Designing a minibinder for gluconokinase

The target is bacterial gluconokinase.

Target sequence: MICIVIGVSGSGKTTVGRELARALSLPFHDADDFHSAANVEKMRYGTPLTDEDRHDWLAALAAGLSAWEAAGGAVLACSALKEKYRAVLRAAVAHSLTWVVLEGDKELLVARLRARSGHYMKEQLLNSQLADYESPAYGLHLRIEATPETLVRQIMAHLEEGKEDNSAS

Starting binder sequence: MIEITEEVVEEYLRRVESSSLEEMQEIMNDLRDYINANYPGNMELAASFGKHYFIYLINEDNKEKKVKALQKALRFFRDFLRSQ

This is the structural model for those sequences.
Amino acid sequence: MICIVIGVSGSGKTTVGRELARALSLPFHDADDFHSAANVEKMRYGTPLTDEDRHDWLAALAAGLSAWEAAGGAVLACSALKEKYRAVLRAAVAHSLTWVVLEGDKELLVARLRARSGHYMKEQLLNSQLADYESPAYGLHLRIEATPETLVRQIMAHLEEGKEDNSAS
Amino acid sequence: MIEITEEVVEEYLRRVESSSLEEMQEIMNDLRDYINANYPGNMELAASFGKHYFIYLINEDNKEKKVKALQKALRFFRDFLRSQ
Repeated sequence: MICIVIGVSGSGKTTVGRELARALSLPFHDADDFHSAANVEKMRYGTPLTDEDRHDWLAALAAGLSAWEAAGGAVLACSALKEKYRAVLRAAVAHSLTWVVLEGDKELLVARLRARSGHYMKEQLLNSQLADYESPAYGLHLRIEATPETLVRQIMAHLEEGKEDNSAS
Repeated sequence: MIEITEEVVEEYLRRVESSSLEEMQEIMNDLRDYINANYPGNMELAASFGKHYFIYLINEDNKEKKVKALQKALRFFRDFLRSQ
């Protein structure tokens, strides 16, 4: 079982992903850990990544997803904002893939970012991410106004009903 | 799912430049499905396919670049088969 939690900065995808992984007794991975040092620096200063910046990142994630599925599954937190990024990730998963889509109003996302960093630079990255975001027509869409505990319960209930949530195939 | 032998890869390589966009996407899908069914958990293969597939996808309006990306994926997979 592979579960990918997607959302922009401030959505809580890492927190929800970690708690979900604990509830499923699966490993947790954060896609940001797979970026080059150059990409990390761009994100720290609010510089948007290009498609070229993402080539090796997506290749590394595809490798990880293939290995993690073969090892029994994982939860991945990943922005995965465009369909072309999601298509690469989906192609690496042979059997069971669930998408969890965390969504919230821009005001809430901005407020969460200010509370964590107190720094305006992360807002510029959020604006770029929102401009890039292509909301998928598939997956479990959840509102971030709910607590992480509530979101994890909703995901678990969906997985209990749930089967293959790979509607894009 | 079709069996993707070296001979099938060579046939795909001979046809790619004359293939429609739909036919090219089917070749990518066949390769994806075959890799997943026959080489589950192979990190190198997943990384390489993912990279070439991404290059293919980002060239939405450039058939020549899509052809080149698909040719590279096919040549990589042929070399992989030969190493097995």

Every structure here is a computed model, so read each effect on binding as a prediction rather than a measurement.

Q: What happens to binding of the target when the binder carries I58E?

A: Binding probably improves greatly. Ile58, on the binder's third helix, lies against the target's Asp51 and Lys84. Glutamate instead rests on the target's His55 and hydrogen-bonds to it, despite sitting near the like charge of Asp51. These charged surroundings seem to suit a polar side chain better than an oily one. I58E becomes the current lead.

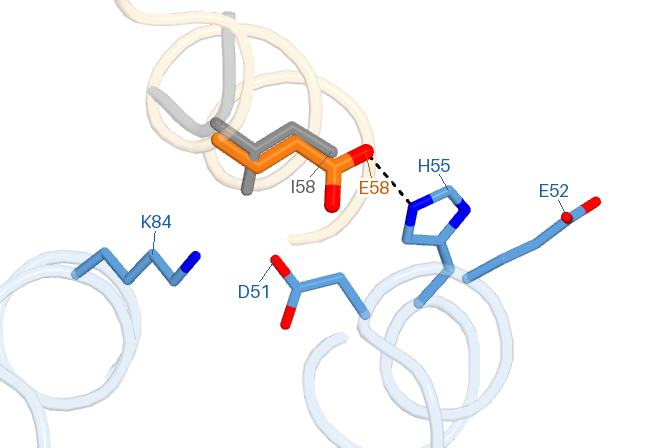
I58E beside the target's Asp51, His55 and Lys84, with the old side chain gray, the new one orange and target residues blue. The close-ups each come from a single predicted structure, whose polar contacts are dashed; the text goes by what most predictions agree on, which may be fewer bonds.

Q: Would G50A make the binder better?

A: Probably, yes. Gly50, also on the third helix, only grazes the target's Ala62 and Val88. Alanine extends that light contact to Leu58 and Ala59. Its methyl group may fill a small hydrophobic gap, and alanine generally steadies a helix better than glycine. The current lead now carries I58E+G50A.

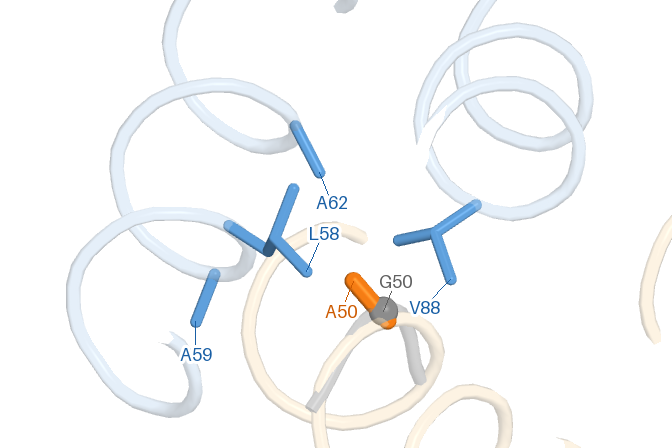
G50A among the target's Leu58, Ala59, Ala62 and Val88.

Q: How does the A50M variant stack up against the current lead on binding?

A: Far behind it, by prediction. With methionine, the model finds no reliable placement for the binder, so there are no new contacts to interpret. The space that holds Ala50 is plausibly too shallow for a long side chain. Alanine stays.

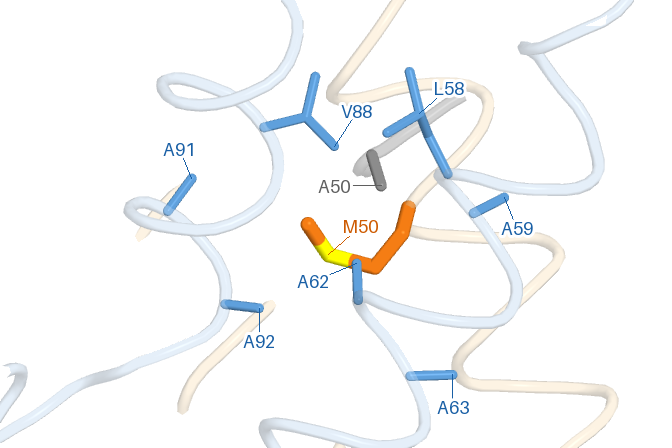
A50M with the target's Leu58, Ala59, Ala62 and Val88.

Q: Could A50F cost the binder some of its grip on the target?

A: Yes, the predicted grip loosens sharply. The ring presses against the target's Ala59, Ala62, Ala63 and Ala92, but contacts shift elsewhere. The binder's Asn36 and Gly41 lose their hydrogen bonds to the target's Ala91 and Ser66, respectively, while its Arg32 and Asn36 take over those partners. The bulk appears to push the binder into a poorer fit, and the mutation is dropped.

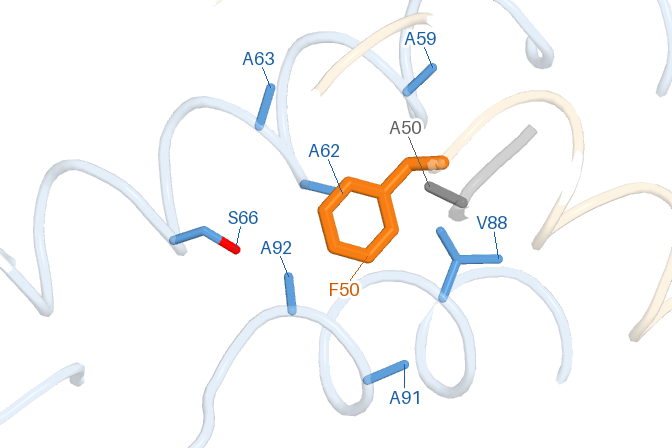
A50F with the target's Ala59, Ala62, Ala63 and Ala92.

Q: What happens to binding when the binder carries P40I?

A: Binding probably deteriorates. Pro40, in the loop before the binder's third helix, just brushes the target's Ser66 and Ala70. Isoleucine makes fuller contact, with Ala70, Ala94 and His95, so the contacts do not explain the loss. Proline's rigidity may help shape the loop, and it is retained.

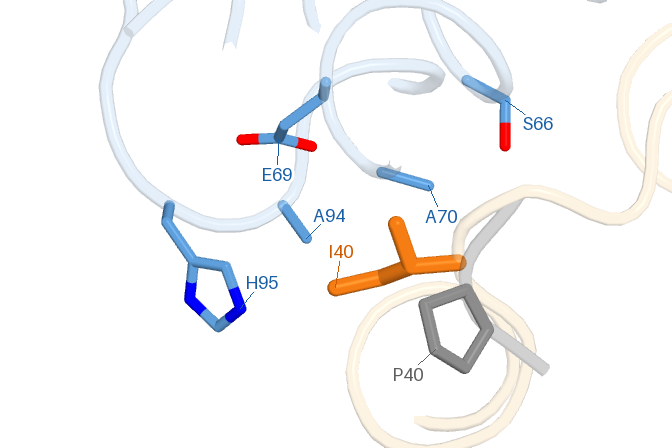
P40I near the target's Ser66, Ala70, Ala94 and His95.

Q: Would E58M make the binder better?

A: Probably not; it looks worse. Methionine lies against the target's Asp51 and removes the clash of like charges, but gives up the contact and hydrogen bond with His55. The binder's Lys51 also comes to rest on the target's Ala59. As with isoleucine, a hydrophobic side chain seems ill suited to this polar spot. Glu58 stays.

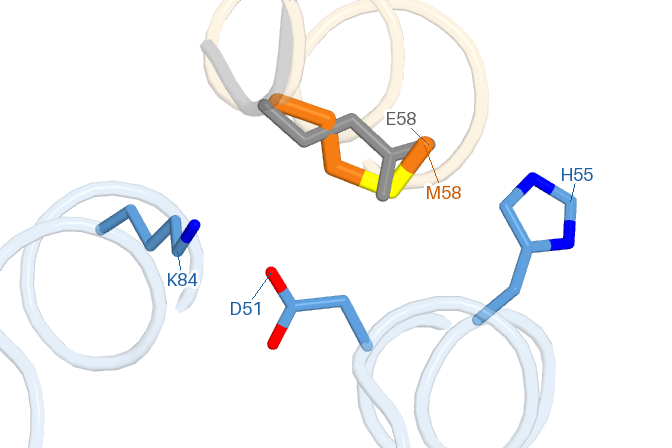
E58M beside the target's Asp51, His55 and Lys84.

Q: How does the A50Y variant compare with the current lead on binding?

A: It is predicted to fall far behind. Tyrosine meets the same target alanines as phenylalanine and adds a hydrogen bond to Ser66. The binder's Leu57 gains contact with the target's Ala87 and Val88, but its Asn36 and Gly41 again lose their hydrogen bonds. New contacts apparently cannot make up for crowding, so Ala50 is kept.

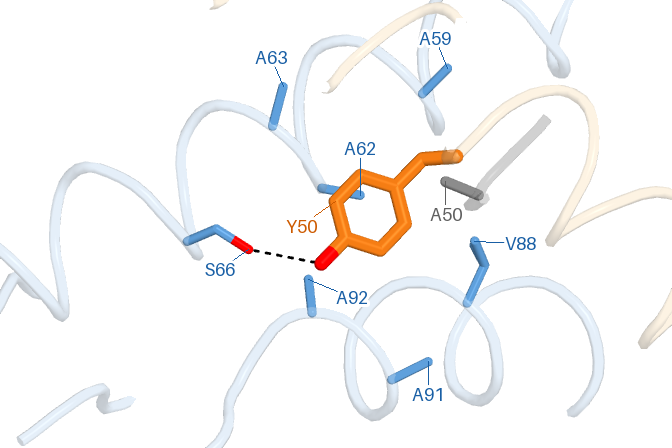
A50Y with the target's Ala59, Ala62, Ser66 and Ala92.

Q: Could E58S cost the binder some of its grip?

A: No, the modeled grip stays about as before. Serine only skims the target's Asp51 and Lys84, losing both the His55 hydrogen bond and the nearby like charge. Those changes may offset each other, or the earlier gain may owe much to removing isoleucine. Either way, the bond looks dispensable. The current lead keeps Glu58.

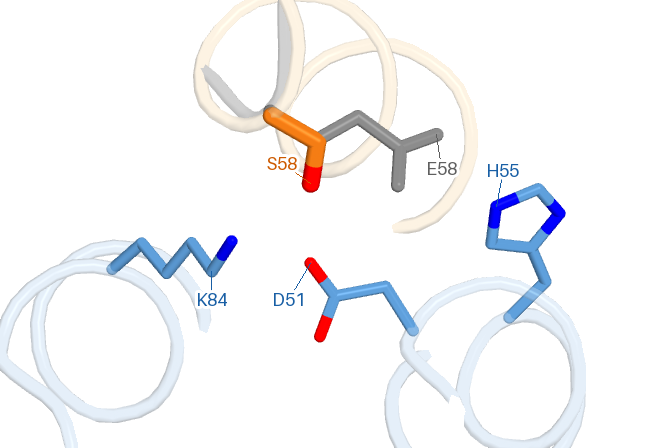
E58S beside the target's Asp51, His55 and Lys84.

Q: What happens to binding when the binder carries F54I?

A: Binding probably stays level. Phe54, on the third helix, nestles among the target's Asp51, His55, Leu58, Lys84, Tyr85 and Val88. Isoleucine keeps these contacts except Asp51 and Tyr85, while the binder's Glu58 settles against the target's Asp51 and Lys84. Hydrophobic packing seems to matter more here than the ring itself. Phe54 remains.

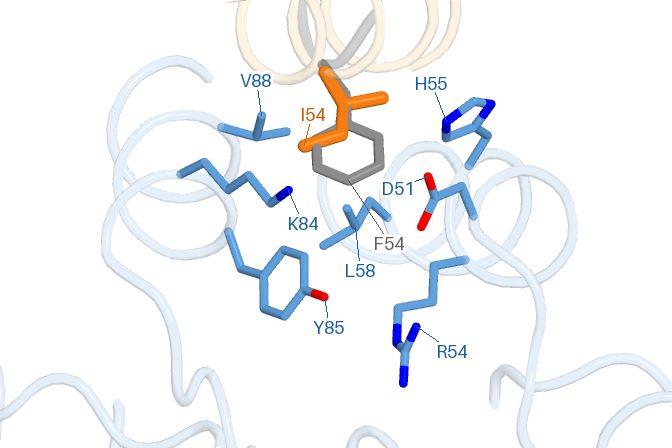
F54I among the target's His55, Leu58, Lys84, Tyr85 and Val88.

Q: Would A47V make the binder better?

A: Probably not; it looks much worse. Ala47, on the third helix, sits snugly against the target's Ala59. Valine makes only glancing contact with Ala59 and Ala63, although the binder's Lys51 now reaches Ala59. A branched side chain may hold the two helices apart, and valine also favors helices less. Ala47 is kept.

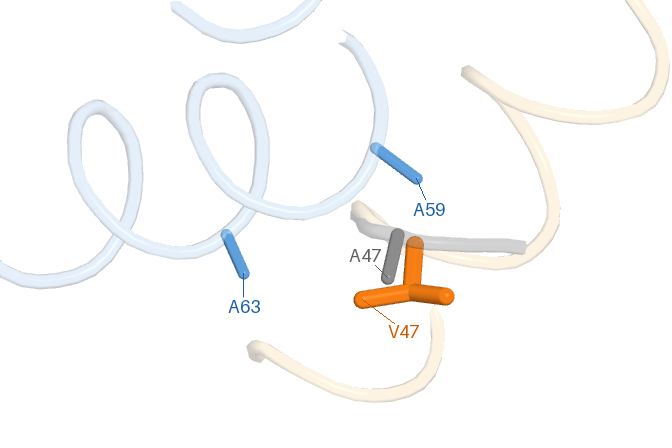
A47V facing the target's Ala59 and Ala63.

Q: How does the N36Q variant stack up against the current lead on binding?

A: Roughly level, the model suggests. Asn36, on the binder's second helix, hydrogen-bonds to the backbone of the target's Ala91 and touches Ala94. The longer glutamine bonds to the backbone of Arg90 and Val93 instead, lying against Val93 and Ala94. The binder's Asn42 adds a backbone hydrogen bond to the target's Ser66. Either amide seems to serve, and Asn36 stays.

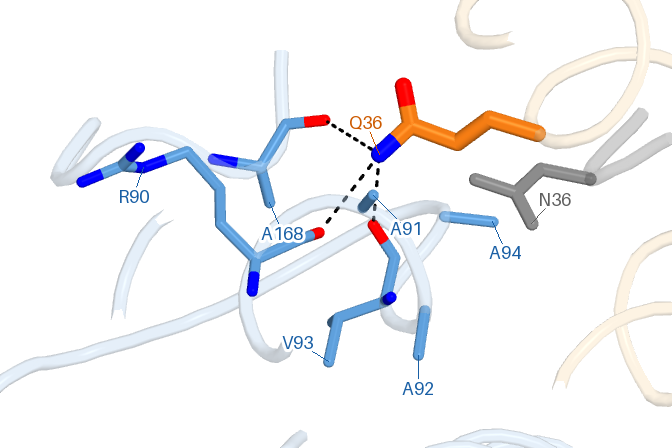
N36Q beside the target's Arg90, Ala91, Val93 and Ala94.

Q: Could A50D cost the binder some of its grip?

A: Yes, the grip is expected to loosen severely, and no trustworthy bound arrangement emerges. Aspartate is larger than alanine and would put a charge among the target's nonpolar Leu58, Ala59, Ala62 and Val88. Burying it there is likely costly. The mutation is discarded.

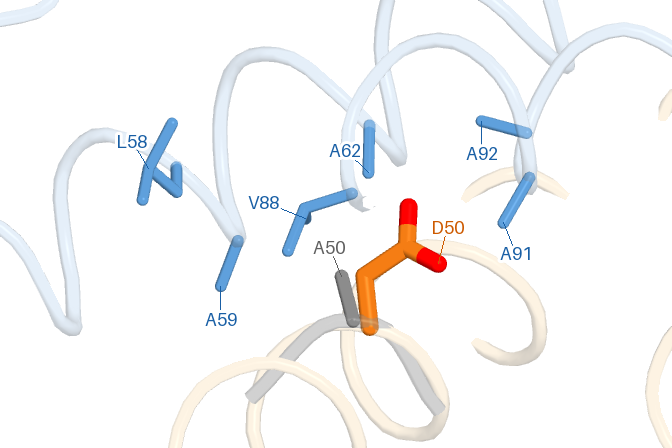
A50D, laid onto the earlier design's pose, with the target's Leu58, Ala59, Ala62 and Val88.

Q: What happens to binding when the binder carries Y53A?

A: Binding probably weakens. Tyr53, on the third helix, covers the target's Val88 and Ala91, whereas alanine scarcely reaches Val88. The large side chain presumably earns its place by burying this hydrophobic surface. Tyr53 is retained.

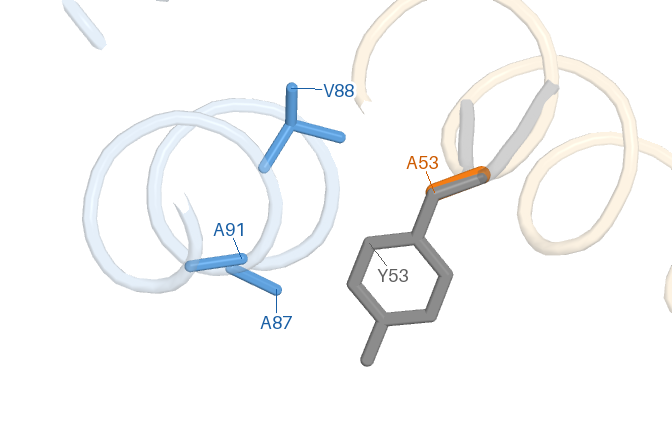
Y53A opposite the target's Ala87, Val88 and Ala91.

Q: Would I55L make the binder better?

A: Probably not; it looks unchanged. The binder's Ile55, on the third helix, leans on the target's His55, which leucine only grazes. The binder's Glu58 also stops packing against that histidine, while its Lys51 gains contact with the target's Ala59. Close packing on His55 appears to matter little. Ile55 stays.

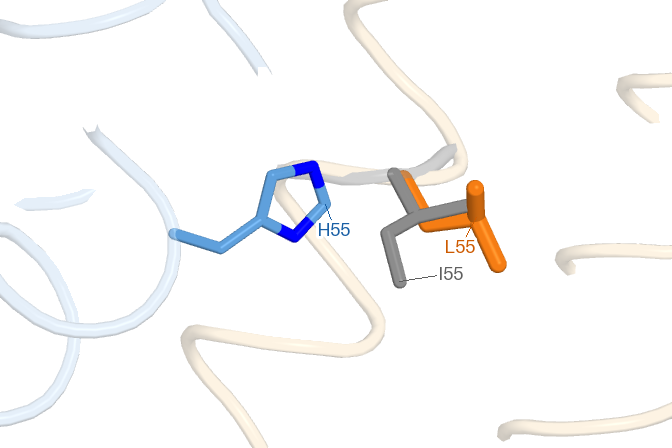
I55L next to the target's His55.

Q: How does the M43Q variant measure up to the current lead on binding?

A: About even, by prediction. Met43, early in the third helix, lies across the target's Ala63 and Ala67, and glutamine does the same. A side chain of similar reach seems sufficient, even with a polar tip. The current lead keeps Met43.

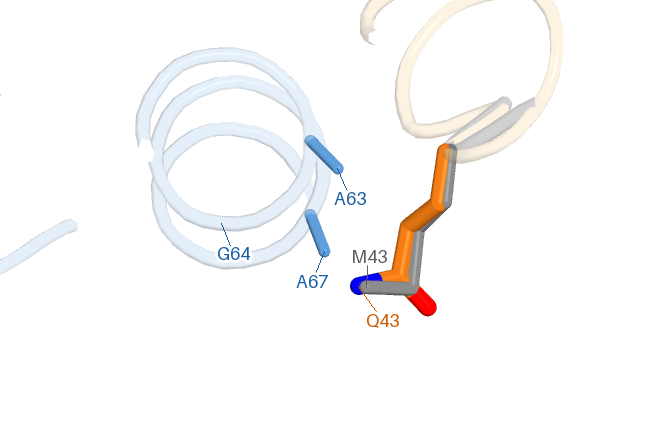
M43Q over the target's Ala63, Gly64 and Ala67.

Q: Could E58R cost the binder some of its grip?

A: Yes, the predicted grip weakens greatly. Arginine forms a salt bridge with the target's Glu52 but abandons His55, and the binder's Lys51 picks up contact with the target's Ala59. Losing His55 is unlikely to be the whole reason, since serine tolerates that. Arginine's length, or its positive charge near the target's Lys84, may be responsible. Glu58 stays.

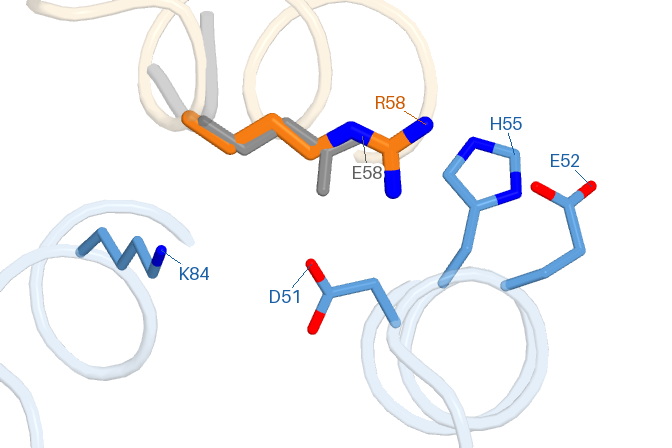
E58R with the target's Asp51, Glu52, His55 and Lys84.

The best design overall is I58E+G50A, predicted to bind far better than the starting binder, with a confidently modeled interface.

Final binder sequence: MIEITEEVVEEYLRRVESSSLEEMQEIMNDLRDYINANYPGNMELAASFAKHYFIYLENEDNKEKKVKALQKALRFFRDFLRSQ

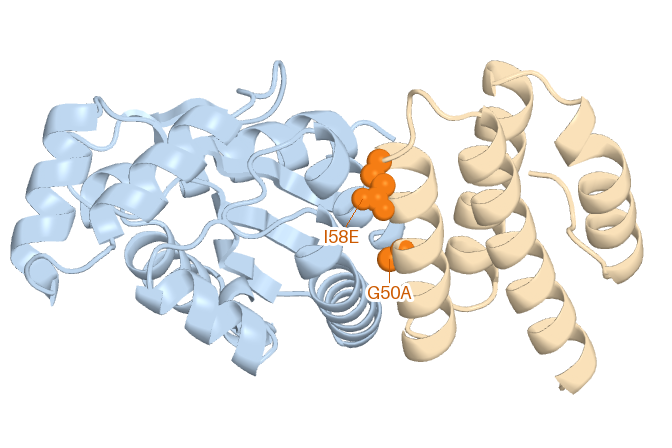
The final complex, with the target pale blue, the binder pale orange and the side chains that differ from the start as orange spheres.

The predictions favor a binder whose third helix lies close against the target's alanine-rich helical surface. That means alanine at binder position 47, facing the target's Ala59, and at position 50, facing its Leu58, Ala59, Ala62 and Val88. Beside these, they favor a large side chain such as tyrosine at 53, over the target's Val88 and Ala91, and hydrophobic phenylalanine or isoleucine at 54. At position 58, near the target's Asp51, His55 and Lys84, glutamate or serine does best.

Around this core, the models accept either amide at binder position 36, methionine or glutamine at 43, and isoleucine or leucine at 55. They prefer proline to isoleucine at 40. The binder's Lys51 forms a salt bridge with the target's Asp56, and its Gly41 backbone bonds to the target's Ser66, though no trial mutates either. The predictions argue against bulk or charge at 50, valine at 47, trimming Tyr53 to alanine, and hydrophobic side chains or arginine at 58, even where a mutation adds new contacts.